Interviewer: The target is soluble cytochrome b562 from Providencia: MQKKSLPFLFTMGLALCTPPMMAETLSRDMKTLSGTLRTVEQSTDPVQLKDALNVMRAAAQKAQGKTPRKLRGYPQQSPEMQQYRHTYDRLIQQIDEALIYVEQGQIDDAKKVVNNLKITRDLAHKTYR

The starting nanobody, numbered sequentially along its chain, is: EVQLVESGGGVVQPGRSLRLSCAASGFIVGYYSMHWVRQAPGKGLEWIGNIMSQGLTNYNPSLKSLVTISRDDSTNTLYLQMNSLRAEDTAIYYCARAKRATIGDLGGIDSWGKGTLVTVSS

The two are predicted to dock like this:
Amino acid sequence: MQKKSLPFLFTMGLALCTPPMMAETLSRDMKTLSGTLRTVEQSTDPVQLKDALNVMRAAAQKAQGKTPRKLRGYPQQSPEMQQYRHTYDRLIQQIDEALIYVEQGQIDDAKKVVNNLKITRDLAHKTYR
Amino acid sequence: EVQLVESGGGVVQPGRSLRLSCAASGFIVGYYSMHWVRQAPGKGLEWIGNIMSQGLTNYNPSLKSLVTISRDDSTNTLYLQMNSLRAEDTAIYYCARAKRATIGDLGGIDSWGKGTLVTVSS
């Protein structure tokens, strides 16, 4: 005769408690990058551009200091972690270049840098999200 | 390991042109603000100009009409074209990488080449 199997669900809480906290922290930095990027793409106001670029820079630095979920368990000196930090070095360099042009009143040159910055951020997001 | 190796220096007559090269290894030159700096005998460092990661250039105003900085990303090489050379252009010429982009400020430079000597002499 058939016996009924009951699904055992007692471990569901444990599975739900792992990795989301680390992913959420980096995800918050990446959401800040996305929001500030939209602002710098849409604005021509030097004060708004400078403020948004500074917030973006801080978020990029915070993201650089974290380990993406994809690289969890890799040594901090591993080639994979070095490449991750290098990608954010590139992003931070581009943000700093845009800031220089905003501070000099060269808004058209700043916007050229923002276009390249978007490409770098999109690659980092795709690669490490 | 970051390396920067300048070449193309030597003795040149006044009024001539000269192109310096900087071969970079251990990093991608197009991802950084790259700089040319010179030091004349007995003098301090003089910033010549830079090329930003996006390819925009900035120059020391006193040299702007005499120099052009360019980059070949396919060979990972930085160039300095100098025209109408004068005796006062005699110097050691350095290429340099900035950790952070700067214009005219040497404080952001984190890596230097060993330099190449240019002597402008009749």

Designer: Every structure and binding outcome here is a computed prediction rather than a measurement.

Interviewer: The first mutant changes the binder's alanine 101 to lysine, in CDR3. Is it true, as my colleague thinks, that it binds more poorly?

Designer: The starting design has no reliable placement on the target, so Ala101 has no known partners. Yes, predicted binding is poorer. The mutant cannot be placed reliably either, and the start remains the working design.

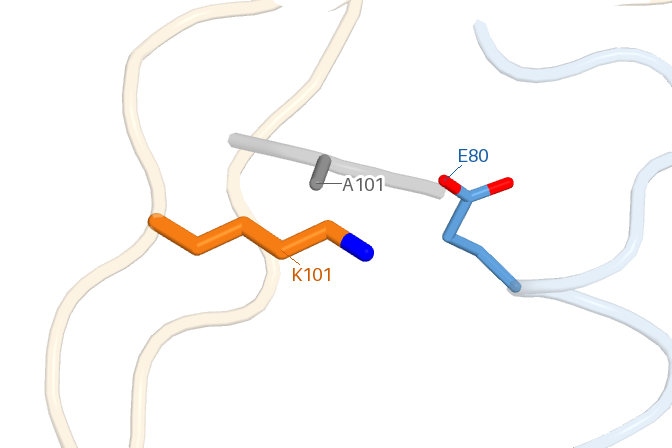
Alanine 101 to lysine near target Glu80, with the old binder laid onto the new pose, the old side chain gray, the new one orange and target residues blue. Here and below, any dashes link polar atoms that lie close in one sampled model; the description keeps to bonds found in a majority of the models.

Interviewer: Take tyrosine 31 to arginine and serine 33 to alanine in CDR1, with leucine 56 to tyrosine in CDR2. Could they cost the binder some grip?

Designer: Yes, the predicted grip loosens. Contacts are uncertain before and after, and no single edit can be blamed.

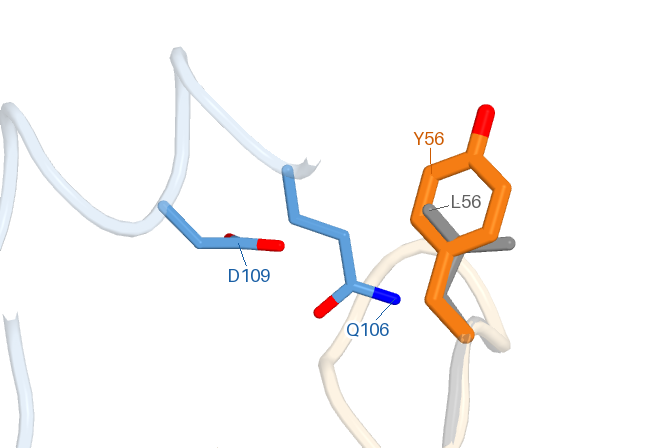
Leucine 56 to tyrosine near target Gln106 and Asp109, with the old binder overlaid on the new pose.

Interviewer: True or false: tyrosine 31 to tryptophan, glutamine 54 to asparagine and alanine 101 to asparagine would together boost affinity.

Designer: False; computed affinity goes down. The binder still has no settled position from which to read a cause.

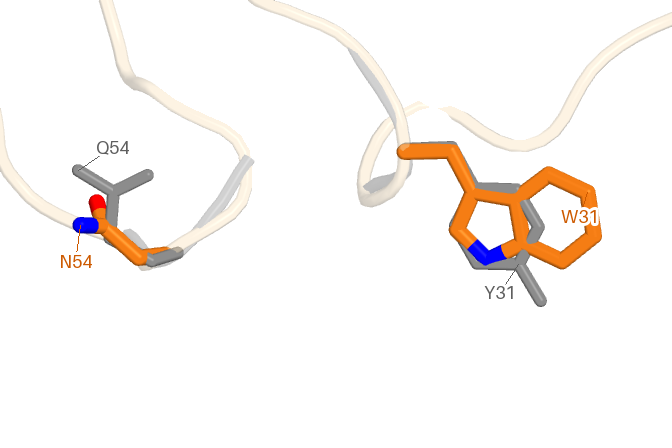
Tyrosine 31 to tryptophan and glutamine 54 to asparagine, with the old binder overlaid on the new pose and no target residue close enough to draw.

Interviewer: Assume methionine 52 to glycine is introduced in CDR2. Is binding predicted to drop?

Designer: Yes, it is predicted to drop. Glycine removes the side chain and frees the backbone, but there are no trustworthy contacts to show whether either matters.

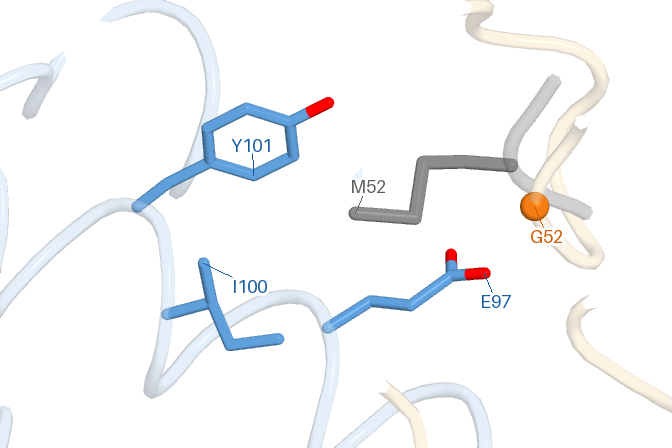
Methionine 52 to glycine, with target Glu97, Ile100 and Tyr101.

Interviewer: Would swapping the working design for the methionine 52 to tryptophan mutant improve our hit?

Designer: No, it is a predicted setback. The placement stays uncertain, though added bulk alone seems not to be enough here.

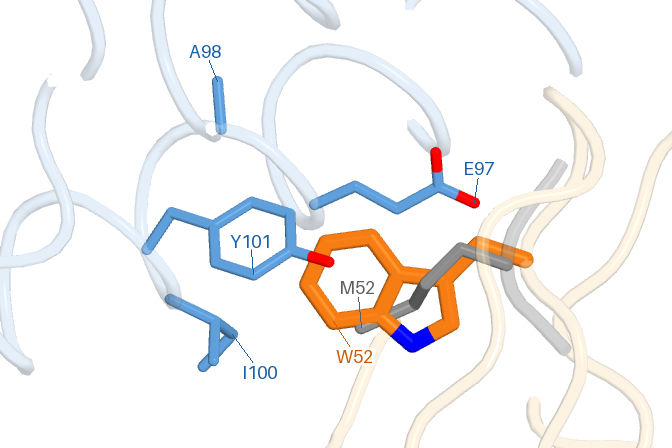
Methionine 52 to tryptophan, with target Glu97, Ala98, Ile100 and Tyr101.

Interviewer: How should serine 53 to leucine, next along CDR2, rank against the working design?

Designer: Below it in predicted binding. A small hydroxyl side chain gives way to a branched hydrocarbon, with no dependable structure to explain the loss.

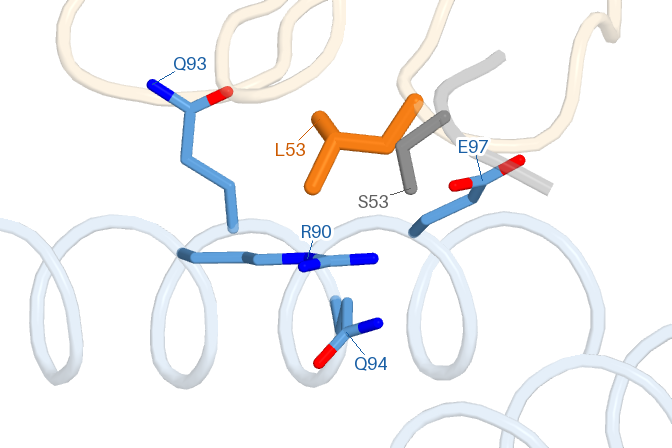
Serine 53 to leucine, with target Arg90, Gln93, Gln94 and Glu97.

Interviewer: My colleague thinks the serine 53 to tyrosine mutant binds more poorly than the working design. What is your opinion?

Designer: The prediction agrees with your colleague. Tyrosine keeps a hydroxyl but holds it much farther from the backbone; what it meets is unclear.

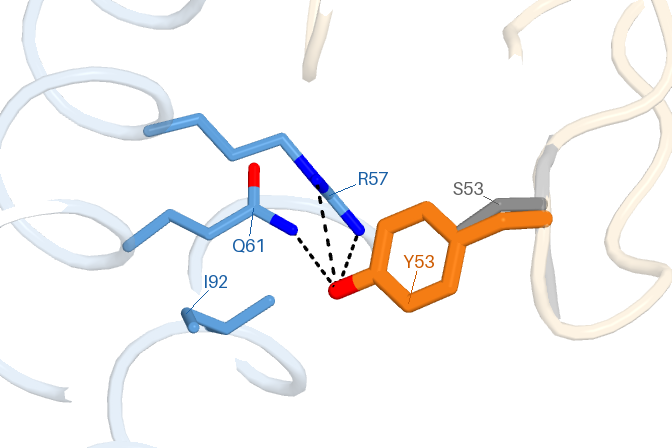
Serine 53 to tyrosine near target Arg57, Gln61 and Ile92, with the old binder overlaid on the new pose.

Interviewer: Could serine 53 to asparagine cost the binder some of its grip?

Designer: Yes, the modelled grip loosens, even with a fairly small polar replacement. Again no credible binding arrangement emerges, and the working design is still the start.

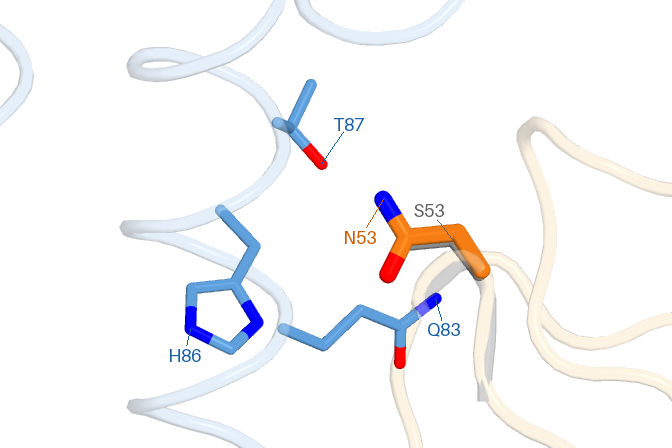
Serine 53 to asparagine near target Gln83, His86 and Thr87, with the old binder overlaid on the new pose.

Interviewer: True or false: glutamine 54 to alanine, in CDR2, would boost affinity.

Designer: Gln54 has no contacts that can be assigned. True, predicted affinity goes up greatly, and this becomes the working design. The binder now takes a definite position against the target's helices, where Ala54 makes a backbone hydrogen bond to target Glu97 and rests against target Val113. A methyl group probably fits where the longer glutamine keeps the loop from settling.

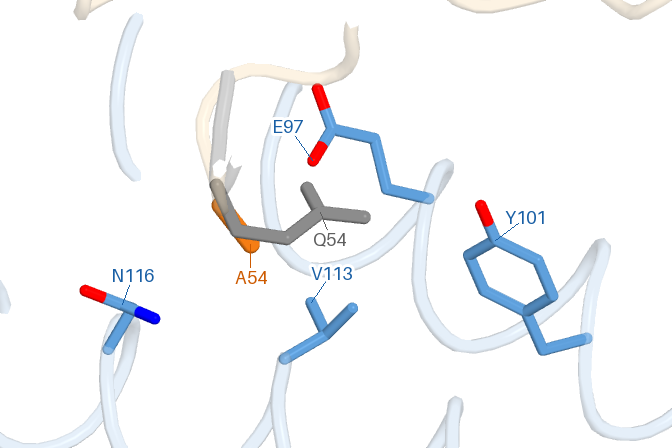
Glutamine 54 to alanine, with target Glu97, Tyr101, Val113 and Asn116.

Interviewer: In that design, binder Met52 lies against target Glu97 and Tyr101. Assume we change methionine 52 to histidine. Is binding predicted to drop?

Designer: Yes, it is predicted to drop sharply, so methionine stays. The binder loses its defined position. Histidine's polar ring may be a poor substitute for a nonpolar side chain covering that surface.

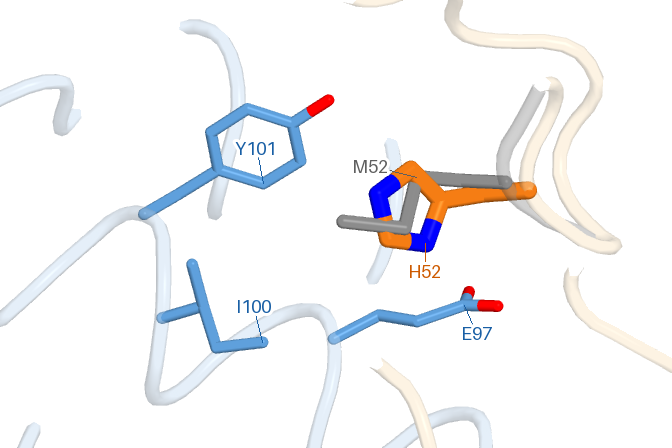
Methionine 52 to histidine, with target Glu97, Ile100 and Tyr101.

Interviewer: Would a mutant combining tyrosine 32 to methionine, serine 33 to isoleucine and arginine 100 to glutamate improve our hit?

Designer: All three original residues graze target Gln93; Ser33 also brushes target Glu97, and Arg100 target Asp96. No, it is a large predicted setback, and no reliable placement survives. Glutamate could be repelled by those acidic residues, or isoleucine could crowd the helix, but the effects cannot be separated.

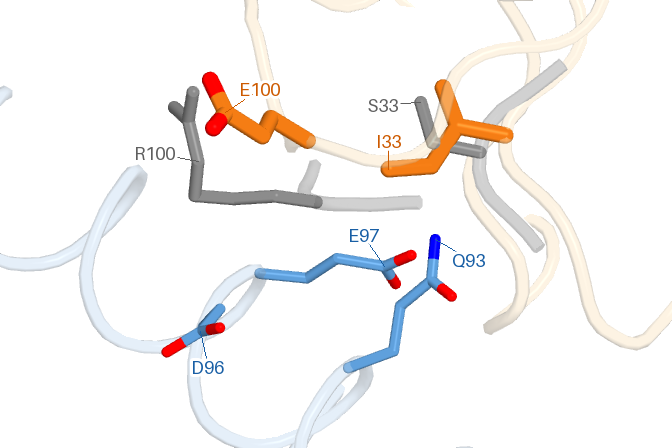
Serine 33 to isoleucine and arginine 100 to glutamate, with target Gln93, Asp96 and Glu97.

Interviewer: Binder Ser53 hydrogen-bonds to target Glu97 through both backbone and side chain. How should serine 53 to glutamate rank against the working design?

Designer: Below it, by prediction. Glu53 keeps the backbone bond, forms a salt bridge with target Arg90, and both touches and hydrogen-bonds to target Gln94. However, it also brings a negative charge beside Glu97. That repulsion, or the extra bulk, plausibly outweighs the new contacts.

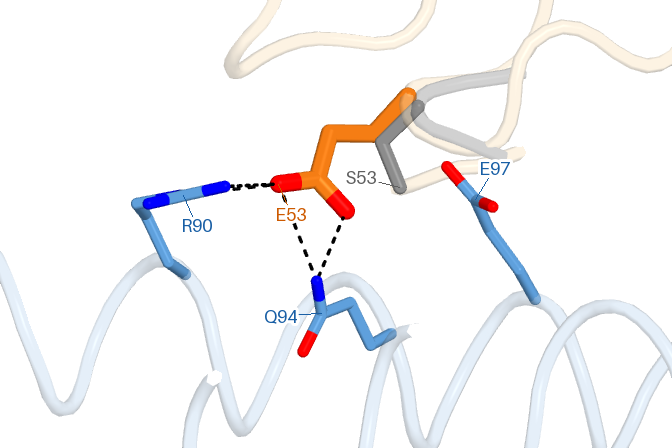
Serine 53 to glutamate, with target Arg90, Gln94 and Glu97.

Interviewer: Binder Tyr32 only skims target Gln93. Is my colleague right that tyrosine 32 to serine weakens binding?

Designer: No, predicted binding is comparable, and the working design keeps tyrosine. Ser32 also skims Gln93, while binder Ala54 and Leu56 gain contact with target Asn116 and Lys112, respectively. The ring apparently contributes little in this design.

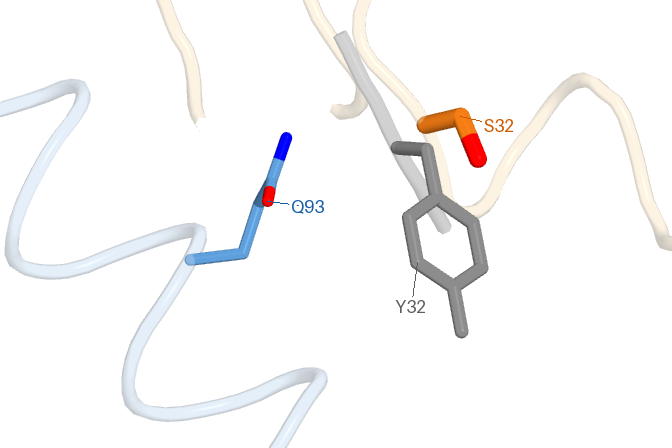
Tyrosine 32 to serine, with target Gln93.

Interviewer: Binder Leu56 sits against target Tyr101 and Asp109. Could leucine 56 to glycine cost some grip?

Designer: Yes, the computed grip loosens a great deal. Gly56 hardly reaches Tyr101, binder Asn58 loses its hydrogen bond to that tyrosine, and binder Ala54 parts from target Val113. New contacts from binder Tyr32 to target His86 and binder Ser33 to target Gln93 do not compensate. Leucine seems to brace CDR2 in this design.

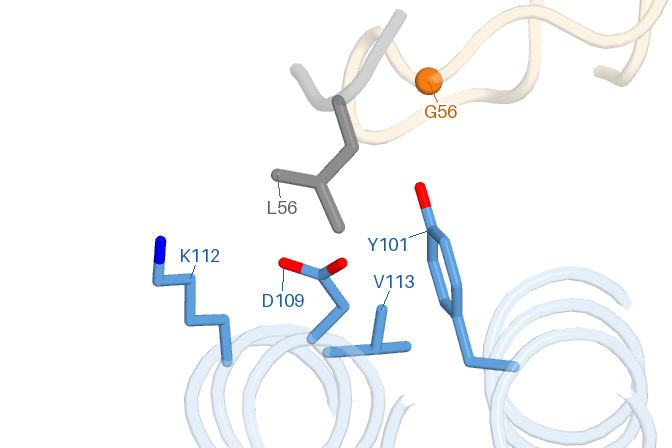
Leucine 56 to glycine, with target Tyr101, Asp109, Lys112 and Val113.

Interviewer: Binder Met52 still rests on target Glu97 and Tyr101. True or false: methionine 52 to phenylalanine would boost affinity.

Designer: True, predicted affinity rises greatly, and Phe52 joins Ala54 in the working design. The ring keeps both contacts and adds target Ile100. Binder Ser53 trades its side-chain hydrogen bond to target Glu97 for one to Gln94, while binder Ala54 reaches target Asn116 and binder Leu56 reaches target Lys112.

The patch seems to suit a nonpolar ring of this size. Glycine offers nothing to pack, histidine is more polar, and tryptophan may be too large, although the glycine and tryptophan mutants both carry Gln54, which makes those comparisons less direct.

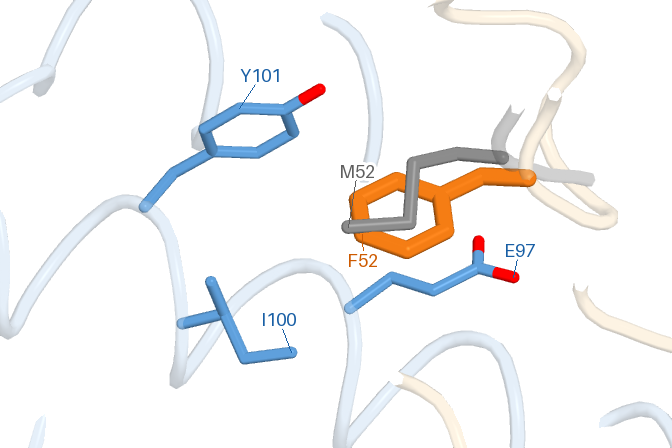
Methionine 52 to phenylalanine, with target Glu97, Ile100 and Tyr101.

Interviewer: Assume isoleucine 28 to proline, leucine 56 to glycine and asparagine 58 to histidine are introduced together. Is binding predicted to drop?

Designer: Beforehand, Ile28 in CDR1 has no lasting target contact, Leu56 touches target Tyr101, Asp109, Lys112 and Val113, and Asn58 lies against Tyr101 and hydrogen-bonds to it. No, binding is predicted to rise, and all three edits enter the working design.

Pro28 meets target His86, His58 keeps both kinds of contact with target Tyr101, and Gly56 only brushes that ring. Binder Tyr32 gains hydrogen bonds to target His86 and Asp89 and leans on the latter, while binder Ala54 loses a backbone bond to target Asn116. Better CDR1 anchoring, or the presence of Phe52, may make leucine dispensable here. No edit can be credited alone, and glycine could still carry a cost.

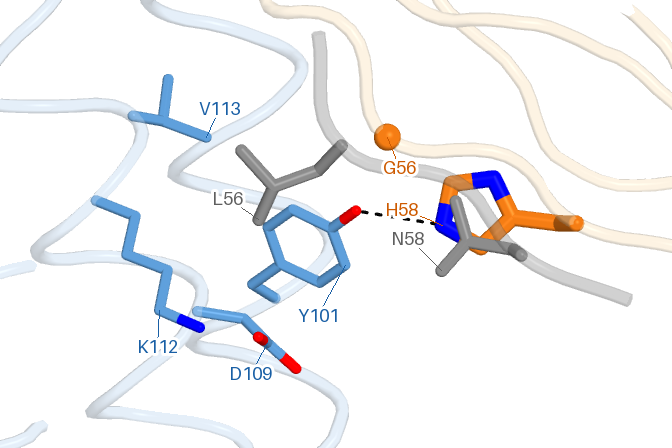
Leucine 56 to glycine and asparagine 58 to histidine, with target Tyr101, Asp109, Lys112 and Val113.

Interviewer: Binder Ser53 now hydrogen-bonds to target Gln94 and, through the backbone, to Glu97. Would swapping in the serine 53 to threonine mutant improve our hit?

Designer: No, it is a predicted setback. Thr53 keeps the backbone bond but turns its hydrogen bonding from Gln94 to Glu97 and presses against that glutamate. Binder Ala54 loses its backbone bond to Glu97 and its contact with target Asn116, and binder Arg100 loses a salt bridge with target Asp96. Even one added methyl group may shift a closely fitted loop.

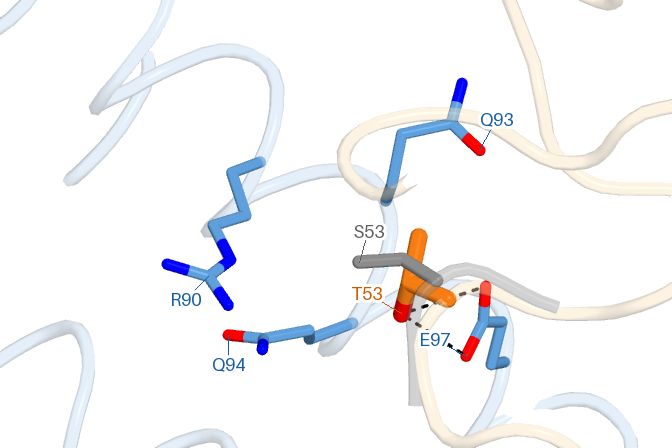
Serine 53 to threonine, with target Arg90, Gln93, Gln94 and Glu97.

Interviewer: Which design ranks best overall?

Designer: The one carrying Pro28, Phe52, Ala54, Gly56 and His58. It has a confidently modelled interface and is predicted to bind far better than the start: EVQLVESGGGVVQPGRSLRLSCAASGFPVGYYSMHWVRQAPGKGLEWIGNIFSAGGTHYNPSLKSLVTISRDDSTNTLYLQMNSLRAEDTAIYYCARAKRATIGDLGGIDSWGKGTLVTVSS

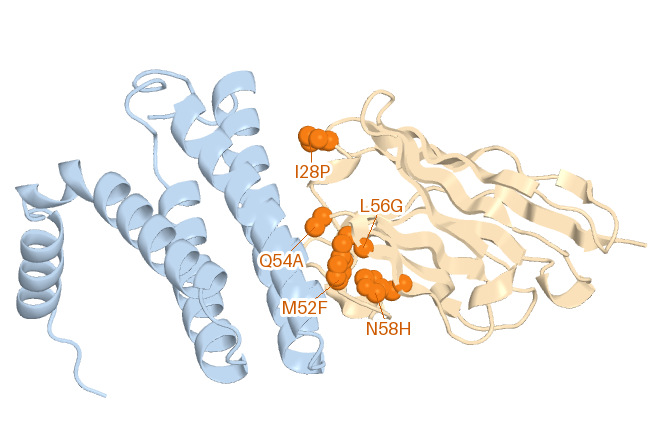
The whole final complex, with the target pale blue, the binder pale orange and side chains that differ from the start as orange spheres.

Interviewer: What does this target want from a binder?

Designer: The predictions favor a CDR2 fitted closely to the helical surface around target Glu97, Ile100 and Tyr101. The clearest gains come from a nonpolar phenylalanine ring at binder position 52 and a small alanine at 54, which bonds to Glu97 through the backbone and nestles against target Val113 and Asn116. At 53 they favor serine, small and able to hydrogen-bond, over every larger replacement tried. At 58, asparagine and histidine both supply a hydrogen bond to target Tyr101.

The other loops extend the modelled interface, though their individual contributions are less certain. In CDR1, Pro28 and Tyr31 cover target His86, and Tyr32 hydrogen-bonds to target His86 and Asp89. Binder Ser33, Ala98 and Lys99 make backbone bonds with target Gln93. In CDR3, Arg100 pairs with target Asp96 despite the nearby positive charge of target Arg57, Ala101 also touches Asp96, and Ile103 meets target Ile100.

The predictions argue against glutamine at binder position 54, against glycine, histidine or tryptophan at 52, and against extra bulk or negative charge at 53. They also discourage removing the Leu56 side chain on its own, since glycine there fares well only alongside other changes.